Biochemist: The target is a beta-ketoacyl synthase-like N-terminal domain-containing protein from Actinomycetes.

Target sequence: MPIELVTLARGRSESDDLTSAGRRTTSFYADPAAWLVVAAVEDALARAPEKVRGEPERIGALAVSDHGTRHTMSSVAATAGRGRVSPLRFAGASPGSLAGLLCIALGFRGPSLLVSMRPDRAHAVMELIASDWLATGQCRYVAVAEHTVTGDAHTVSGRILGRDGD

Starting minibinder: DKVDLDKETKEDLIELFQEQYDEFAEIADENNDKIARFLAKLIAQAIDYLKSWKNGDKDYIFHSFDSEEDYDIFR

Predicted structure:
């Protein structure tokens, strides 16, 4: 029997200038779109029941973005052939980092996955994935982030999903 | 930008990413360096993404951090 999903909280982030969404760290580089995802999920978590915030290790991370890490890819392409590109920037070009940064920054230890699709086409596949993770006990909650780009405007909608009746 | 992600640029990027992958993989193997191993895994995902980018139908590309050990590196 498929499980029913319940949305426990919603959040949102946006930027007209993607580079302003980035955060500086000393231990790794992440694409500013990944930081925009973190911001949306932080916003959702702030509105979630306290039990969710008390169990970050039981949250899975699911992101959808067609655009992905294109900012970082373009940055590497722009400097290829001359000047050295930081090795960390190559790693930060991994599109999985849009979901994986949630694990690093927010302490999620459930599964993490980026689906490289337009968000308006991804709702059914994301529900199937989130349902599978919850039904098989891989996590207790799923943070879902949908990253949409219109011109220079980047928007992420975030949701915290759980099982109905849990 | 004169370096667009057309076919030729993408092939050059894949080669450049492959070279960086090889460096981190060597460091990881020689020094048993968990950070280098993780960075190599991320670069491999970026290469996979680049290779799938040009094809028409690629709506289902899945990329993730794949193990709990990877997350412990950044604690």

Structural biologist: All the structures and binding changes here are predictions, not measurements.

Biochemist: What does Y60→L do in the binder?

Structural biologist: Y60 sits in a loop and grazes target S116. Predicted binding is essentially unchanged, so the starting design remains our baseline. Leucine only brushes target V115 and S116, suggesting that neither side chain contributes much.

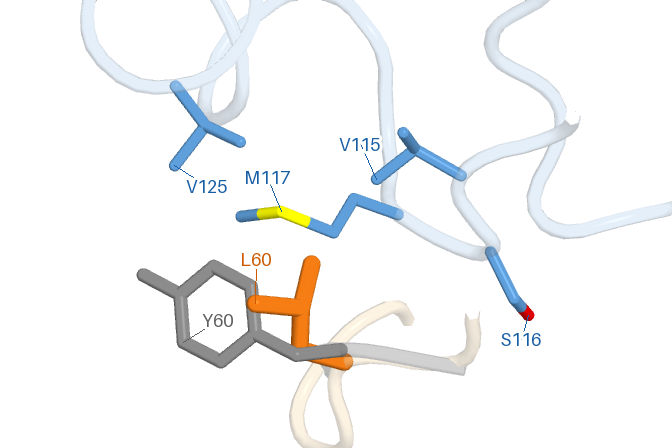
Y60→L near target V115, S116 and M117, with the old side chain gray, the new one orange and target residues blue. In every panel, a dashed line is a polar contact in that particular model; only those that persist from model to model count as bonds in the text.

Biochemist: And F65→H, on the binder's strand?

Structural biologist: F65 rests against target G100 and I104, and its backbone hydrogen-bonds to S112. The substitution is computed to be favorable and joins the baseline. Histidine only skims target P111 and S112, but binder Y71 takes over G100 and I104, and binder R75 gains a hydrogen bond to target C103's backbone. The smaller ring may let the binder's third helix settle in.

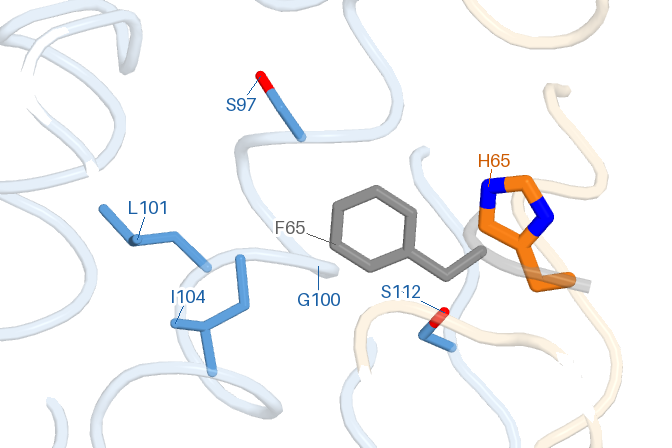
F65→H with target G100, I104 and S112.

Biochemist: What about L13→E + R75→A?

Structural biologist: L13, in the first helix, lies against target V76 and A77. The terminal R75 contacts target C103, I104 and R109, and hydrogen-bonds to the backbones of C103 and F108. This candidate is a large predicted loss and is dropped. No reliable bound arrangement emerges. A charge facing a nonpolar patch could be responsible, as could the missing arginine contacts.

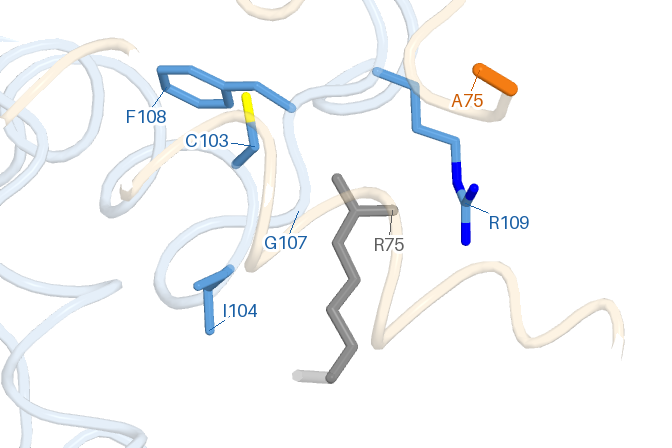
R75→A, overlaid on the baseline pose, near target C103, F108 and R109.

Biochemist: How does R75→Q fare alone?

Structural biologist: Arginine makes those backbone bonds despite lying near the positive target R109. Replacing it is computed to be unfavorable, so it stays. Glutamine retains only the R109 contact, and binder L39 loses target L88. Arginine's reach and hydrogen bonding apparently outweigh the repulsion.

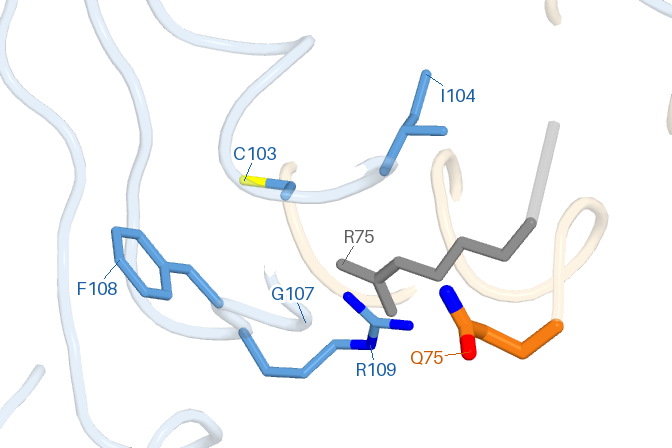
R75→Q beside target C103, F108 and R109.

Biochemist: What happens with L16→V + D57→E?

Structural biologist: L16, in the first helix, lightly touches target A80 and F90, while loop residue D57 grazes target R118 and R121. The prediction is neutral, leaving the baseline alone. Valine sits against F90, glutamate finds no lasting partner, and binder D59 loses target M117. Both positions seem to tolerate conservative changes.

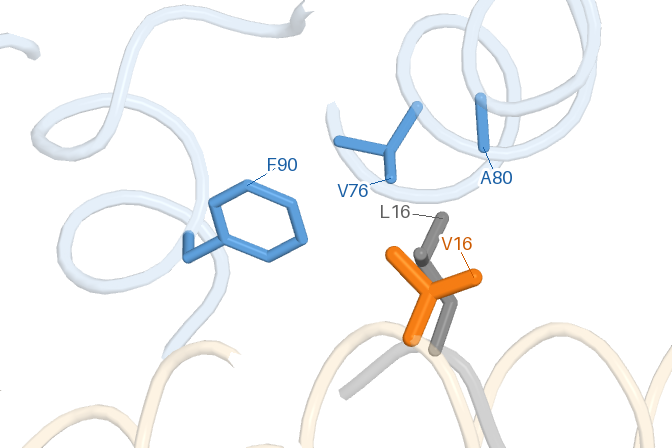
L16→V near target V76, A80 and F90.

Biochemist: And F62→L?

Structural biologist: This strand residue contacts target P95 and pairs its backbone with target L114. Computed binding hardly moves, and F62 is retained. Leucine just reaches target L114 and V115, while binder residues 59 to 61 also lose contacts. The contacts don't explain why that costs so little.

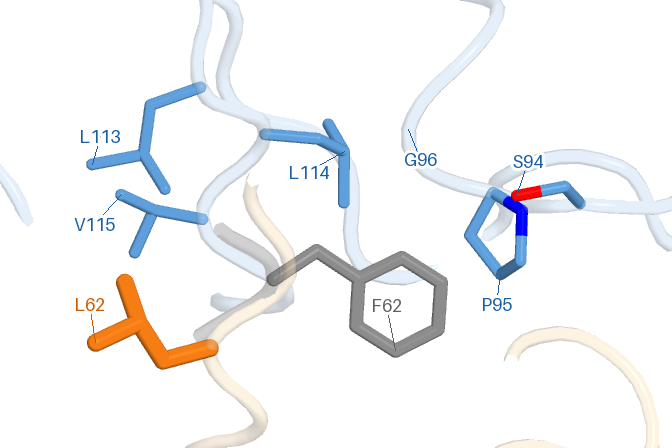
F62→L with target P95, L114 and V115.

Biochemist: What does F17→L do in the first helix?

Structural biologist: F17 nestles among target M73, F90 and A93. Leucine brings a large predicted loss and is not kept. The binder can no longer be placed with confidence, perhaps because a smaller, branched side chain cannot fill this nonpolar site as the flat ring does.

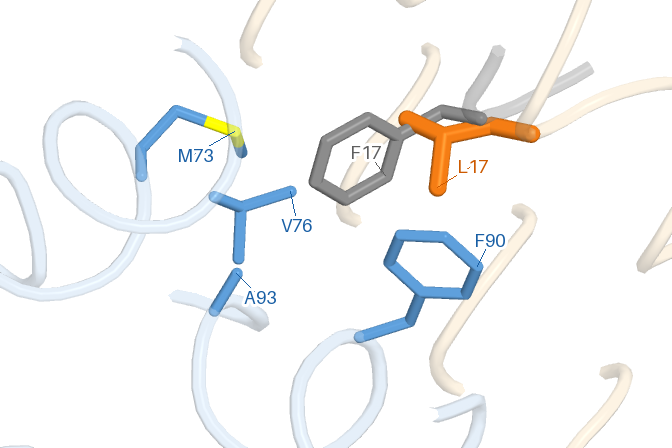
F17→L among target M73, F90 and A93.

Biochemist: And F17→Y?

Structural biologist: It replaces the same ring between target M73, F90 and A93. This too is computed to be strongly unfavorable, so phenylalanine stays. Again there is no dependable pose to inspect. Aromaticity alone seems insufficient: the added hydroxyl may crowd the site or be buried without a partner.

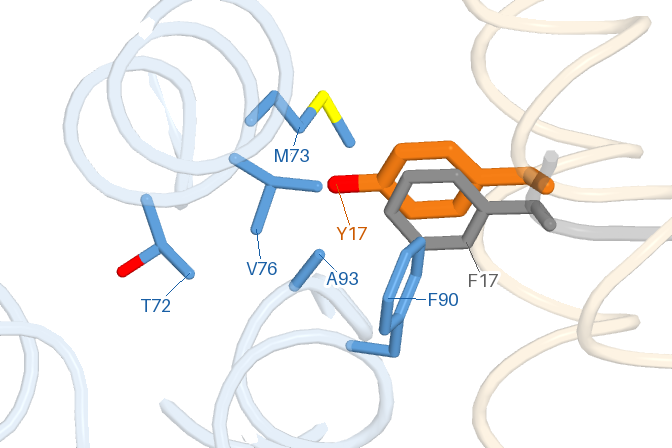
F17→Y with target T72, M73, F90 and A93.

Biochemist: How about Y49→A + F74→Y?

Structural biologist: Y49, in the second helix, contacts target M73 and P95 and hydrogen-bonds to the backbones of D66 and H67. F74, in the third, leans on target I104. The predicted loss is large, and the baseline stands. Alanine keeps only P95, tyrosine touches target F28 and I104, and binder F17 loses M73. Removing Y49's ring is a plausible cause, though neither substitution is isolated.

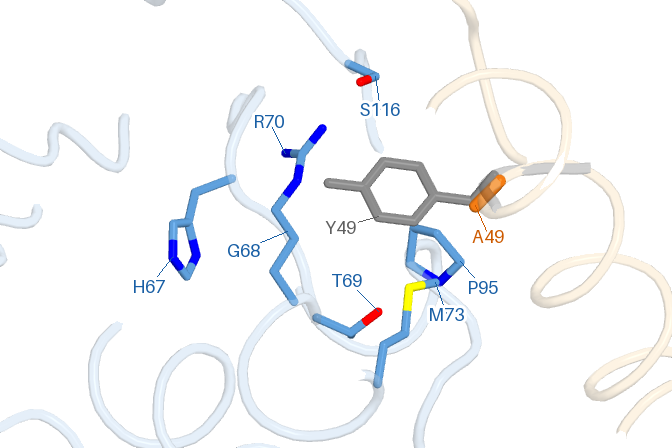
Y49→A near target H67, M73 and P95.

Biochemist: What comes of I35→R + D70→L?

Structural biologist: Neither I35, in the second helix, nor D70, in the third, has a consistent target contact. Together the substitutions give a large predicted gain, and both enter the baseline. Leucine covers target G100 and I104, while arginine brushes target S27 and L88. Binder K58 also gains a salt bridge to target D66, and binder I61 replaces Y60 in backbone pairing with target S116. Swapping a carboxylate for leucine beside a nonpolar surface plausibly helps, but the credit belongs to the pair.

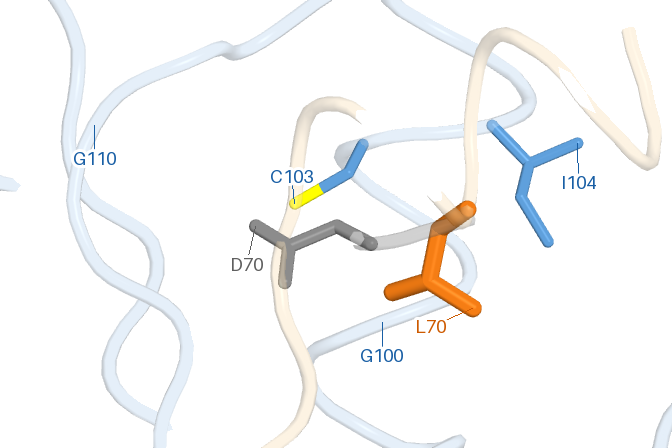
D70→L beside target G100, C103 and I104.

Biochemist: What about S67→W, also in the third helix?

Structural biologist: S67 fits against target C103 and R109 and hydrogen-bonds to the backbones of R109 and G110. Tryptophan is computed to be highly unfavorable and is discarded. It lies instead against target F28, G96, S97 and G100. It probably cannot fit serine's niche, and the new contacts apparently don't compensate.

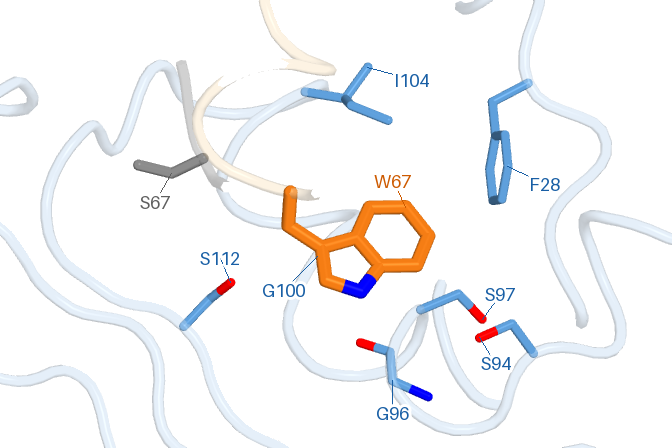
S67→W with target F28, G96, S97 and G100.

Biochemist: And F17→H + I43→Q?

Structural biologist: F17 now contacts target M73, V76, F90 and A93, while I43, in the second helix, meets target F90 and A91. The result is a predicted loss, so neither carries forward. Each new side chain retains only F90. Polar groups likely suit this greasy patch poorly, although their separate costs are unknown.

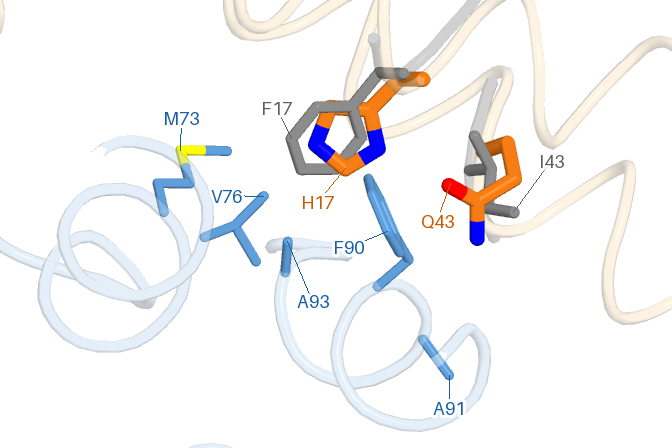
F17→H + I43→Q around target M73, F90 and A91.

Biochemist: How does K58→P + S67→V do?

Structural biologist: Loop residue K58 forms a salt bridge and a hydrogen bond with target D66, though it lies near the positive target R70. S67 has its bonds to the target backbone. This candidate is computed to be unfavorable and is set aside. Proline touches target D66 and S116, and valine touches target C103 and R109, but those polar bonds disappear, which may explain the cost.

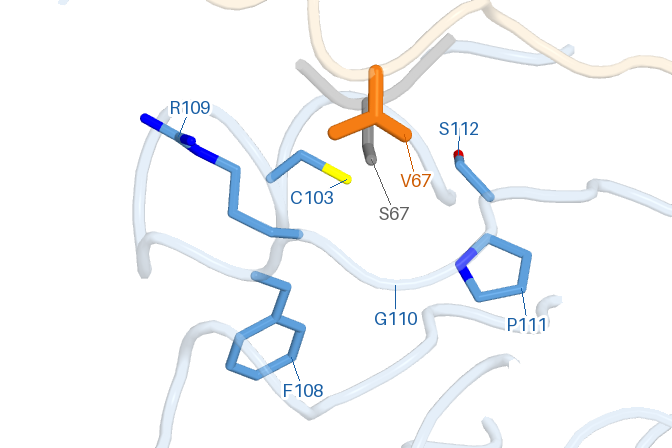
S67→V near target C103, R109 and G110.

Biochemist: What about I43→A + A46→G, both in the second helix?

Structural biologist: I43 presses against target F90 and A91, and A46 against target A93. The pair produces a large predicted loss, leaving the baseline unchanged. The new alanine has no lasting contact, glycine only grazes target S94 and P95, and binder F17 loses target M73 and V76. Smaller side chains probably leave the nonpolar interface underfilled, and glycine may also loosen the helix.

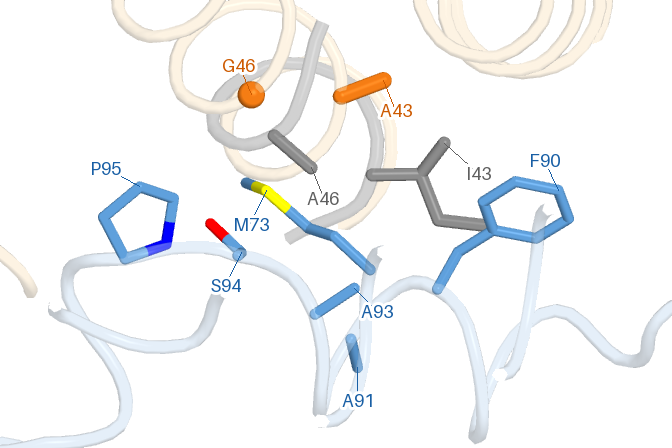
I43→A + A46→G near target F90, A91 and A93.

Biochemist: What if the pair is S64→G + S67→V?

Structural biologist: S64, on the strand, skims target S112 and L113, and S67 again starts out bonded to target R109 and G110. Predicted binding stays about level, and the baseline holds. Glycine keeps the light contacts, while valine meets target C103, R109, P111 and S112. Valine can thus be tolerated, which casts suspicion on its earlier partner K58→P, unless glycine compensates here.

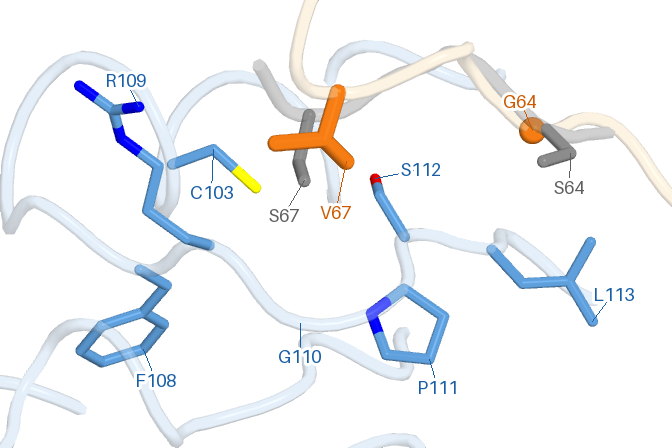
S64→G + S67→V with target C103, R109, S112 and L113.

Biochemist: And K2→W + N32→G?

Structural biologist: Both are loop residues without a consistent target contact. The candidate is computed to be favorable and becomes the baseline. Tryptophan lies against target R70 and M73, glycine stays clear of the interface, and binder K58 no longer sits close to the like-charged R70. The broad ring plausibly extends the interface, though a contribution from glycine can't be excluded.

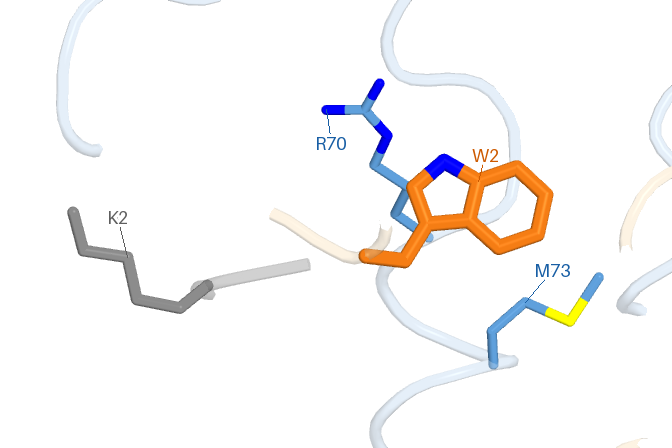
K2→W beside target R70 and M73, with the old binder overlaid on the new pose.

Biochemist: Which design is best overall?

Structural biologist: That last baseline, a large predicted gain over the start. It carries K2→W + N32→G + I35→R + F65→H + D70→L.

Final sequence: DWVDLDKETKEDLIELFQEQYDEFAEIADENGDKRARFLAKLIAQAIDYLKSWKNGDKDYIFHSHDSEELYDIFR

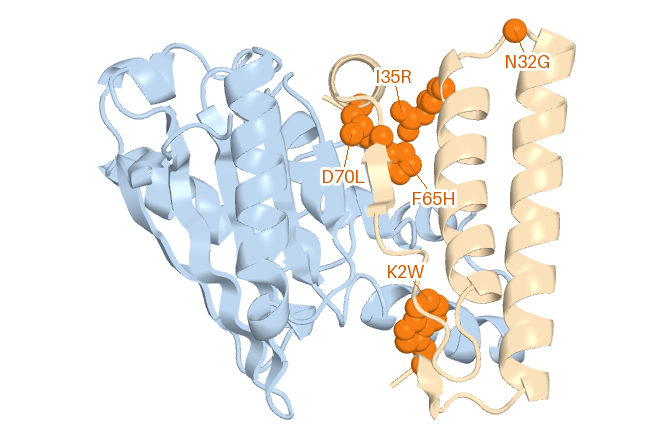
The final complex, with the target pale blue, the binder pale orange and the substituted side chains as orange spheres.

Biochemist: So what does this target want from a binder?

Structural biologist: The predictions favor nonpolar coverage of the target patch around M73, V76, F90 and A93, using binder L13, F17, I43 and A46, with Y49 alongside at target P95. Position 17 appears to need phenylalanine specifically. A second patch, around target G100 and I104, suits binder L70, Y71 and F74, with histidine preferred over phenylalanine at 65. Between them, binder I61 and H63 pair their backbones with target S116 and L114. The predictions also favor a small residue at binder position 67, arginine at 75, and possibly lysine at 58 and tryptophan at 2. They argue against bulk at 67, and against shrinking or adding polarity to the side chains covering the first patch.